# Mutations in a nanobody modelled against a ribosome hibernation promoting factor

## The starting design

The starting design is a 122-residue nanobody (VHH), modelled with its three binding loops, CDR1 to CDR3, against a mostly helical patch of ribosome hibernation promoting factor from Planctomycetota. All structures and binding effects here are model predictions, not experimental findings. Residues are numbered sequentially along each chain, not by an antibody scheme.

Target sequence: MQLTVKSRHVEVPEEIRKYAETKASKLPRFLDRISAIEFVLDQESDLWTAELIVKVDRASDFVAKETGPDRYALIDSIVEKVERQLIRHKEKVKDHHPRQNH

Starting design: QVQLQESGGGLVQAGGSLRLSCAASGRTFGIYVMGWFRQAPGKEREFVAAVLINFGKTYNADSVKGRFTISRDNAKNTVSLQMNSLKPEDTAVYYCAAEGDDDDEPGRYGYWGQGTQVTVSS

The predicted pose of the binder on its target:
């Protein structure tokens, strides 16, 4: 399982890299088939675009993307968005769990 | 609630080695970072090392890089700090710390042990 932080146009400062890696490190608790977690951070003028891609074996990716002025807030927001997607996925799997009869 | 218990501190000669251990107990499922901090008398507490529980990726402070190695045993909810080539300036109380679900920011550790003394004689 790989965890990467990259940018197409700028260098990612070490502190931002550590922040993104740490926030994303909780995501595997929700789904064990994750093969990669990727952040992409880019800047256009005064705005940043952050994208989080969670790649899953034999399934569709989980993706969030957001634009804003604050890199830390963007990382927080896109991690939360993907976390909610993973929780919903986990709840969908639980709907096939056998029910207790009365 | 998570409880952290350090062990392995003591007195050692400069150039020697020690291995610290930290055992986590209680509601440990939500812990995703564990690490070590230290505080010498009259100084602020400083970061030493951390490990991402789910990835095994480690971080070290520059002052200990190449000398200290953090490792994890997820089956036992334990992290260890192997300290080699110890120097008198490594003398401090060493604290185990953990970050879990209820923390909002990286590096904001909500769970702390009571600390273990490490003393390095010259």
């Amino acid at each position: 399982m790989q965890l990467t932080v990259k940018s197409r146009h700028v260098e990612v400062p070490e502190e931002i890299r550590k922040y993104a890696e740490t926030k994303a490190s909780k995501l595997p608790r929700f789904l064990d088939r994750i093969s990669a977690i990727e952040f992409v951070l880019d800047q256009e003028s005064d705005l940043w675009t952050a994208e989080l891609i969670v790649k899953v074996d034999r399934a569709s990716d989980f993706v969030a993307k957001e634009t804003g002025p604050d890199r830390y807030a963007l990382i927080d927001s896109i991690v939360e968005k993907v976390e909610r997607q993973l929780i919903r996925h986990k709840e969908k799997v639980k709907d096939h769990h056998p029910r207790q009869n009365h | 609630q998570v409880q952290l218990q350090e062990s392995g501190g003591g007195l050692v000669q400069a150039g020697g080695s020690l291995r610290l251990s930290c055992a986590a107990s209680g509601r440990t499922f939500g812990i995703y970072v564990m690490g070590w901090f230290r505080q010498a008398p009259g100084k602020e507490r400083e970061f030493v090392a951390a490990v991402l529980i789910n990835f095994g990726k480690t971080y070290n402070a520059d002052s200990v890089k190449g000398r200290f190695t953090i490792s994890r045993d997820n089956a036992k909810n334990t992290v260890s700090l192997q300290m080699n080539s110890l120097k008198p300036e490594d003398t401090a109380v060493y604290y185990c710390a953990a970050e879990g679900d209820d923390d909002d920011e990286p590096g904001r550790y909500g769970y702390w042990g009571q600390g273990t003394q490490v003393t390095v004689s010259s």

The binder's CDR2 provides much of the interface, running across the target from Lys18 to Pro28 and extending Phe55 toward Met1, Leu3 and Ile37. CDR1 rests Tyr32 on target Lys26, while CDR3 meets target Tyr19, Thr22, Lys23 and Arg29. Each design is compared with the reference, the best design up to that point, which is initially this one.

## Tyr32Leu and Asn54Gly

Tyr32 in CDR1 lies against target Lys26. Asn54 in CDR2 hydrogen-bonds to the backbone of target Ser25 and touches Pro28. With both replaced, the predicted interaction suffers.

The model cannot place this design with confidence. Losing an aromatic ring and a hydrogen-bonding side chain could loosen both loops, but the two effects cannot be separated. The reference stands.

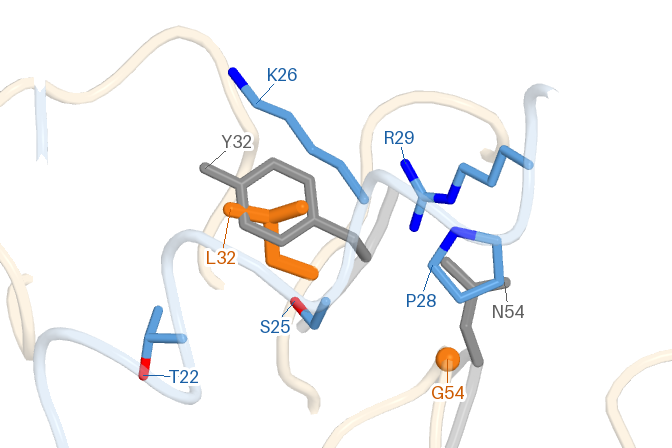
Tyr32Leu and Asn54Gly beside target Thr22, Ser25, Lys26, Pro28 and Arg29, with old side chains gray, new ones orange and target residues blue. In every panel, a dashed line is a polar contact in that particular model; the text counts only contacts that most of the models share.

## Asn54Met and Asp101Trp

This design changes Asn54 again, together with Asp101 in CDR3, which forms a salt bridge with target Arg29. Following these mutations, the binder is predicted to bind about as strongly as before.

Met54 still touches target Pro28 but lacks the hydrogen bond. Trp101 gives up the salt bridge and spreads over target Lys26, Arg29 and Phe30. Added packing may offset the lost polar bonds. Neither mutation is kept.

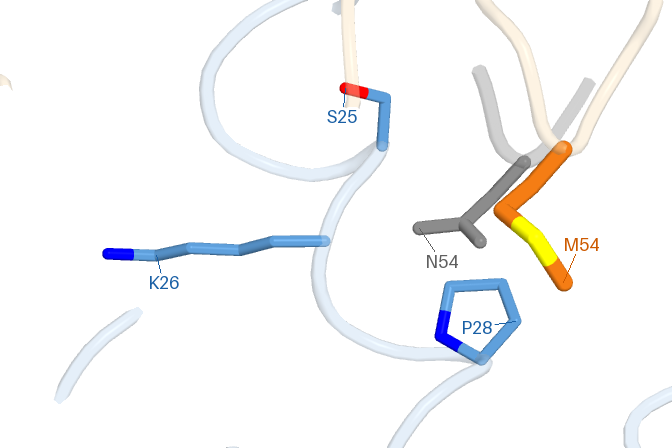
Asn54Met with target Ser25, Lys26 and Pro28.

## Tyr59Val and Glu99Tyr

Tyr59 in CDR2 leans on target Lys18 and hydrogen-bonds to Glu21, whereas Glu99 in CDR3 only grazes target Thr22. Put simply, the pair makes the modelled binder stick less tightly.

No reliable pose emerges. Valine has neither tyrosine's reach nor its hydroxyl, a plausible cost, although the bulky ring at 99 could also be responsible. Both are discarded.

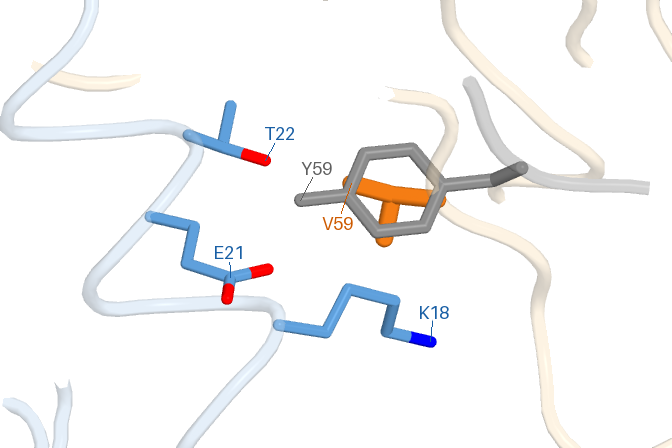
Tyr59Val with target Lys18, Glu21 and Thr22.

## Leu52Arg and Pro106Ser

Leu52 in CDR2 sits against target Glu21 and Ser25, and Pro106 in CDR3 against target Tyr19, Thr22 and Lys23. This design's predicted affinity is lower than that of the reference.

Its position on the target is uncertain. Arginine may be too long and polar for leucine's place, even with target Glu21 nearby, and serine may make CDR3 more flexible. The reference is unchanged.

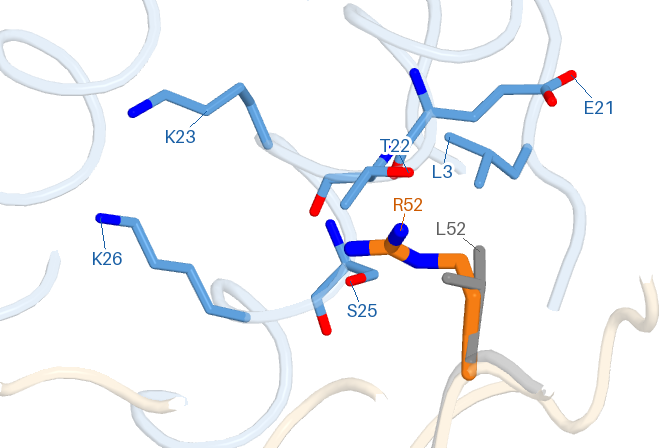
Leu52Arg, with the variant laid onto the earlier design's pose, among target Leu3, Glu21, Thr22, Lys23, Ser25 and Lys26.

## Tyr32Trp

Here Tyr32, the CDR1 contact with target Lys26, is changed on its own. The mutation is predicted to weaken binding.

Again the model settles on no dependable pose. Both designs that replace Tyr32 fare worse, which suggests that the site suits tyrosine's size or hydroxyl rather than hydrophobic bulk in general. Tyr32 stays.

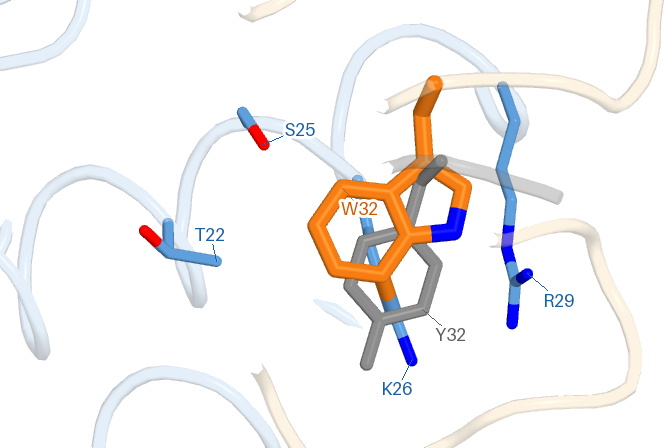
Tyr32Trp with target Thr22, Ser25, Lys26 and Arg29.

## Phe29Ala

The binder's Phe29, in CDR1, makes no consistent contact with the target in the reference. The computed interaction is essentially unaffected by the mutation.

Ala29 makes no lasting contact either, so the ring appears dispensable in this setting. The mutation is not carried forward.

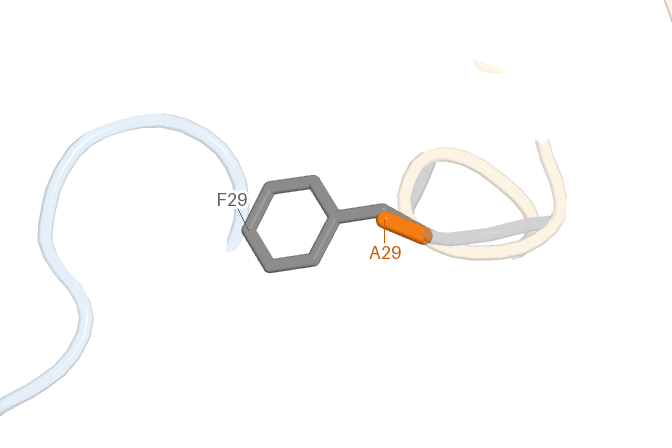
Phe29Ala, with the old binder laid onto the new pose and no target residue close enough to be drawn.

## Asp104Glu and Pro106Lys

In CDR3, the backbone of Asp104 hydrogen-bonds to target Lys23, and Pro106 contacts target Tyr19, Thr22 and Lys23. After both mutations, the binder is expected to bind about as strongly as before.

Neither new residue holds a steady contact. Instead, the binder's Tyr32 reaches target Thr22, and its Glu99 forms a salt bridge with target Lys23, which may compensate. Proline is evidently not essential at 106, hinting that Leu52Arg contributed to the earlier loss. The reference stands.

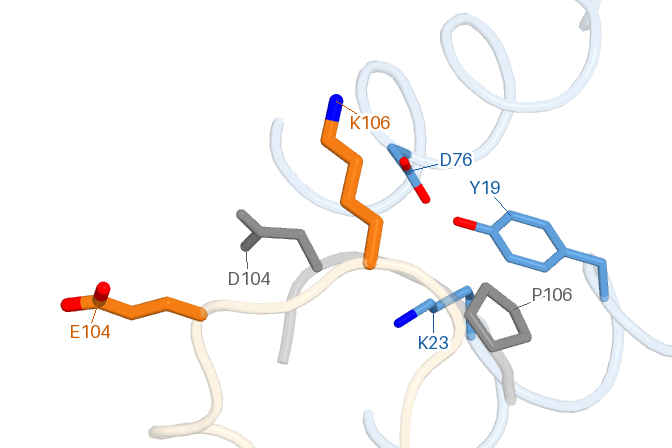
Pro106Lys and Asp104Glu, with the old binder laid onto the new pose, near target Tyr19, Lys23 and Asp76.

## Gly100Ser

Gly100 lies in CDR3 and has no persistent contact with the target. In the model, Gly100Ser makes the binder stick more tightly.

Ser100 does not engage the target either, so its contacts do not explain the gain. Serine allows fewer backbone conformations than glycine and may steady the loop. This design becomes the reference.

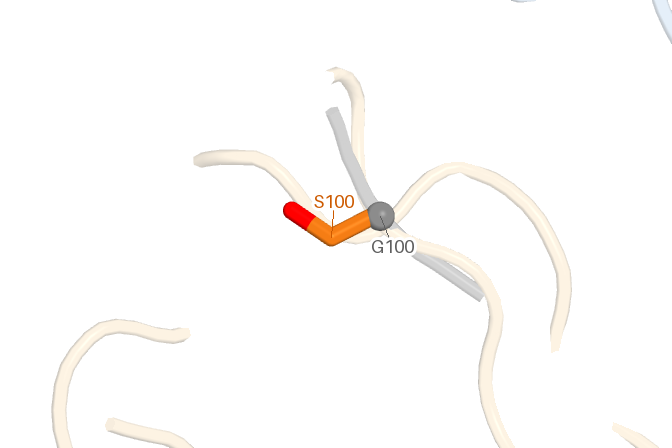
Gly100Ser, with no target residue close enough to be drawn.

## Phe29Ser and Lys57Thr

In the new reference, the binder's Phe29 rests against target Arg29, and Lys57 in CDR2 forms a salt bridge with target Glu21. With both shortened, the predicted affinity is about the same.

Ser29 just brushes target Arg29, and Thr57 loses steady contact. Either the old contacts contribute little or the two mutations offset each other. Neither is retained.

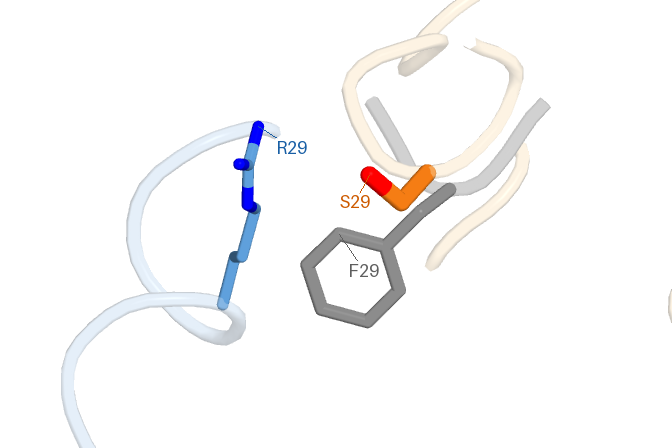
The binder's Phe29Ser beside target Arg29.

## Lys57Arg

This design changes only Lys57, which lies against target Glu21 and pairs with its charge. The mutation is predicted to leave binding roughly unchanged.

Arg57 preserves those contacts and adds a hydrogen bond to the backbone of target Leu3. Its broad guanidinium group can serve both partners, but the extra bond is apparently not enough by itself. The reference keeps lysine.

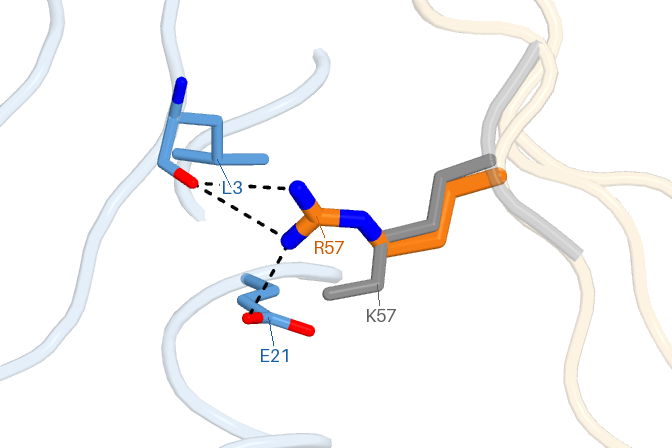
Lys57Arg with target Leu3 and Glu21.

## Phe29Ala and Lys57Arg

Two earlier mutations are now combined on the Ser100 reference, where Phe29 touches target Arg29 and Lys57 pairs with target Glu21. The predicted interaction benefits greatly.

Arg57 again links target Glu21 and Leu3, and the backbone of Ala29 now hydrogen-bonds to target Arg29. The binder's Tyr32 also gains a hydrogen bond to target Lys23, and Asp101 reaches target Phe30. Removing the ring may let CDR1 settle closer while arginine secures CDR2.

Each mutation was neutral alone, so the gain seems to depend on the combination, although Phe29Ala alone was tested only before Ser100 was present. This design becomes the reference.

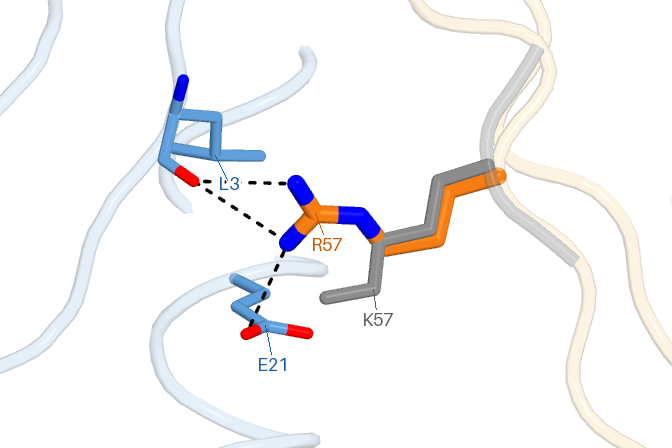
Lys57Arg, in the design that also carries Phe29Ala, with target Leu3 and Glu21.

## Gly30Ser and Asp101Glu

Gly30 in CDR1 makes only glancing contact with target Arg29. Asp101 forms a salt bridge with that arginine and lies against target Phe30. Following these mutations, the modelled binder binds far more weakly.

Ser30 remains marginal, and Glu101 keeps the salt bridge but leaves target Phe30. Elsewhere, the binder loses the contacts of Val33 with target Thr22, Gly107 with target Lys23 and Arg108 with target Tyr19. The longer acid may displace CDR3, or serine may reshape CDR1. Both are rejected.

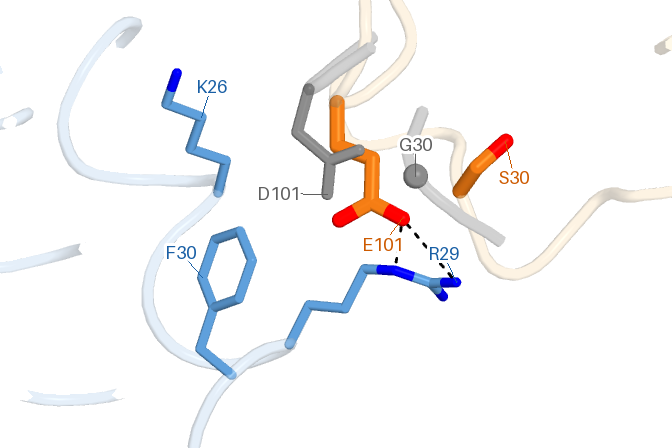
Asp101Glu and Gly30Ser with target Lys26, Arg29 and Phe30.

## Val33Thr

Val33 in CDR1 sits against target Thr22, and threonine exchanges one of its methyl groups for a hydroxyl. This makes the binder stick much less tightly in the prediction.

No confident placement is found. Because the two side chains have nearly the same shape, polarity is the likely cause: a buried hydroxyl is costly unless it finds a partner. Val33 stays.

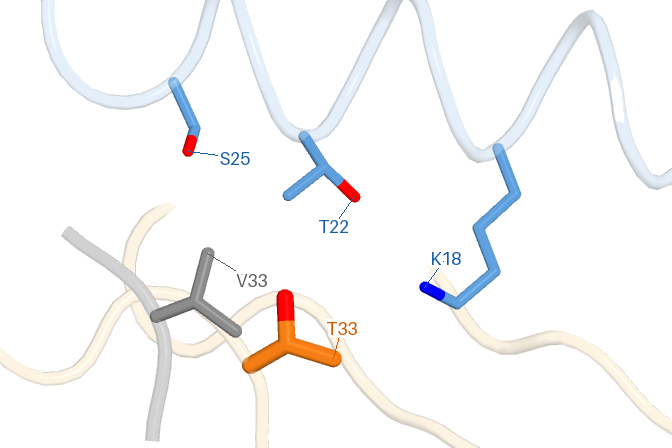
Val33Thr with target Lys18, Thr22 and Ser25.

## Arg108Gln

Arg108 in CDR3 lies against target Tyr19. With glutamine in its place, the computed affinity is lower than that of the reference.

Gln108 has no stable contact, and the binder's Tyr32 trades its hydrogen bond to target Lys23 for contact with target Ser25. Arginine's length and positive charge probably suit the aromatic ring in a way that a shorter, neutral amide does not. The mutation is dropped.

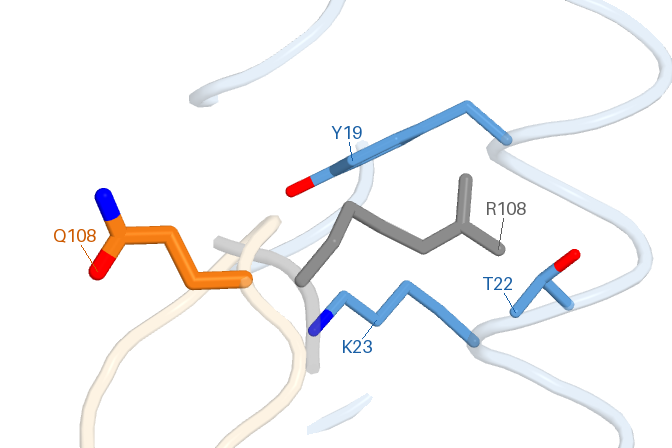
Arg108Gln with target Tyr19, Thr22 and Lys23.

## Phe55Leu

Phe55 in CDR2 covers a largely hydrophobic patch formed by target Met1, Leu3, Ser25, Pro28 and Ile37. The mutation is predicted to weaken binding sharply.

Leu55 still touches target Met1, Leu3 and Ser25 but misses Pro28 and Ile37. The binder's Leu52 also loses target Glu21, and Asp101 no longer packs against target Arg29 and Phe30. The full ring appears to fill the patch and hold the wider interface in place. Phe55 is retained.

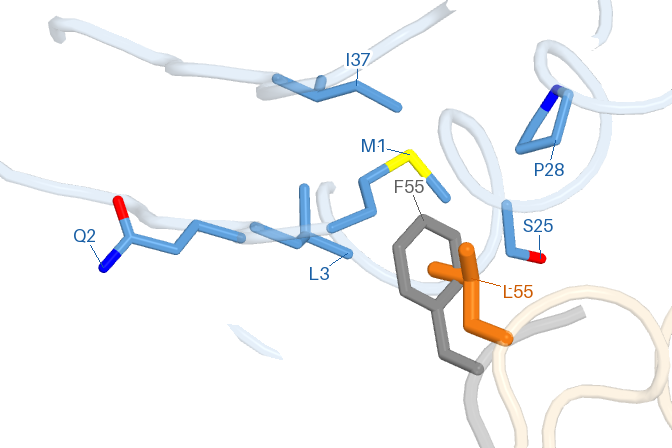
Phe55Leu with target Met1, Gln2, Leu3, Ser25, Pro28 and Ile37.

## Arg108Ser

Arg108, the CDR3 partner of target Tyr19, is now replaced by a small polar residue. The modelled interaction suffers.

Ser108 makes no steady contact, and the binder's Tyr32 again picks up target Ser25. Serine and glutamine both lose target Tyr19, supporting a need for reach, charge or both. The reference keeps arginine.

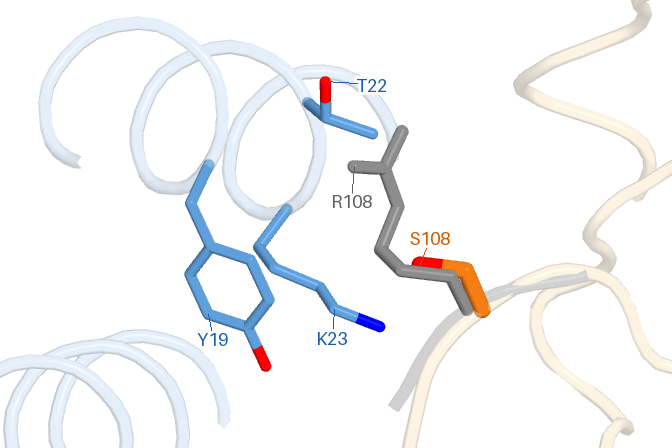
Arg108Ser with target Tyr19, Thr22 and Lys23.

## The best design

The best design carries Phe29Ala, Lys57Arg and Gly100Ser. Its predicted binding is far better than that of the starting design, and the modelled interface is moderately confident.

Final sequence: QVQLQESGGGLVQAGGSLRLSCAASGRTAGIYVMGWFRQAPGKEREFVAAVLINFGRTYNADSVKGRFTISRDNAKNTVSLQMNSLKPEDTAVYYCAAESDDDDEPGRYGYWGQGTQVTVSS

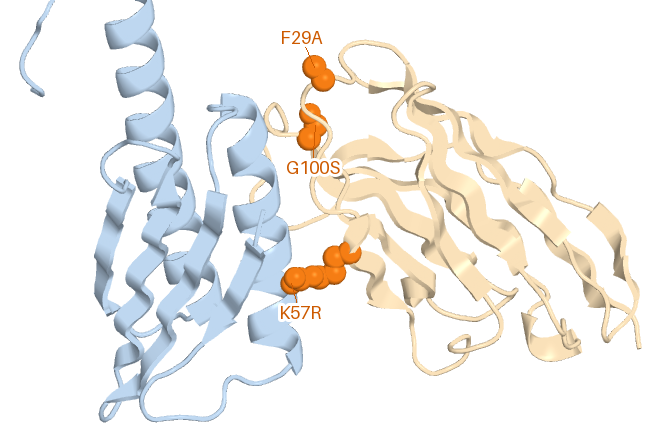
The whole final complex, with the target pale blue, the binder pale orange and the side chains that differ from the start shown as orange spheres.

## What the predictions favor

The predictions favor close nonpolar packing surrounded by polar contacts. The clearest preferences are a full aromatic ring at binder position 55, covering the target patch from Met1 and Leu3 to Pro28 and Ile37, and a small nonpolar side chain at 33, against target Thr22. Tyrosine is favored at 32, beside target Lys23 and Lys26, and arginine at 108, against target Tyr19.

In the best design, the binder's Arg57 pairs with target Glu21, Glu99 with target Lys23, and Asp101 with target Arg29. Leu52, Asn54 and Tyr59 complete the CDR2 surface, though none was tested alone. Alanine at 29 is favored together with arginine at 57, and serine at 100 helps without a steady target contact.

The predictions argue against shrinking 55, adding polarity at 33, enlarging 32, placing a shorter neutral residue at 108, and combining Ser30 with Glu101. On this target, even conservative mutations can be costly in the model, and a preserved salt bridge does not make up for the loss of the surrounding fit.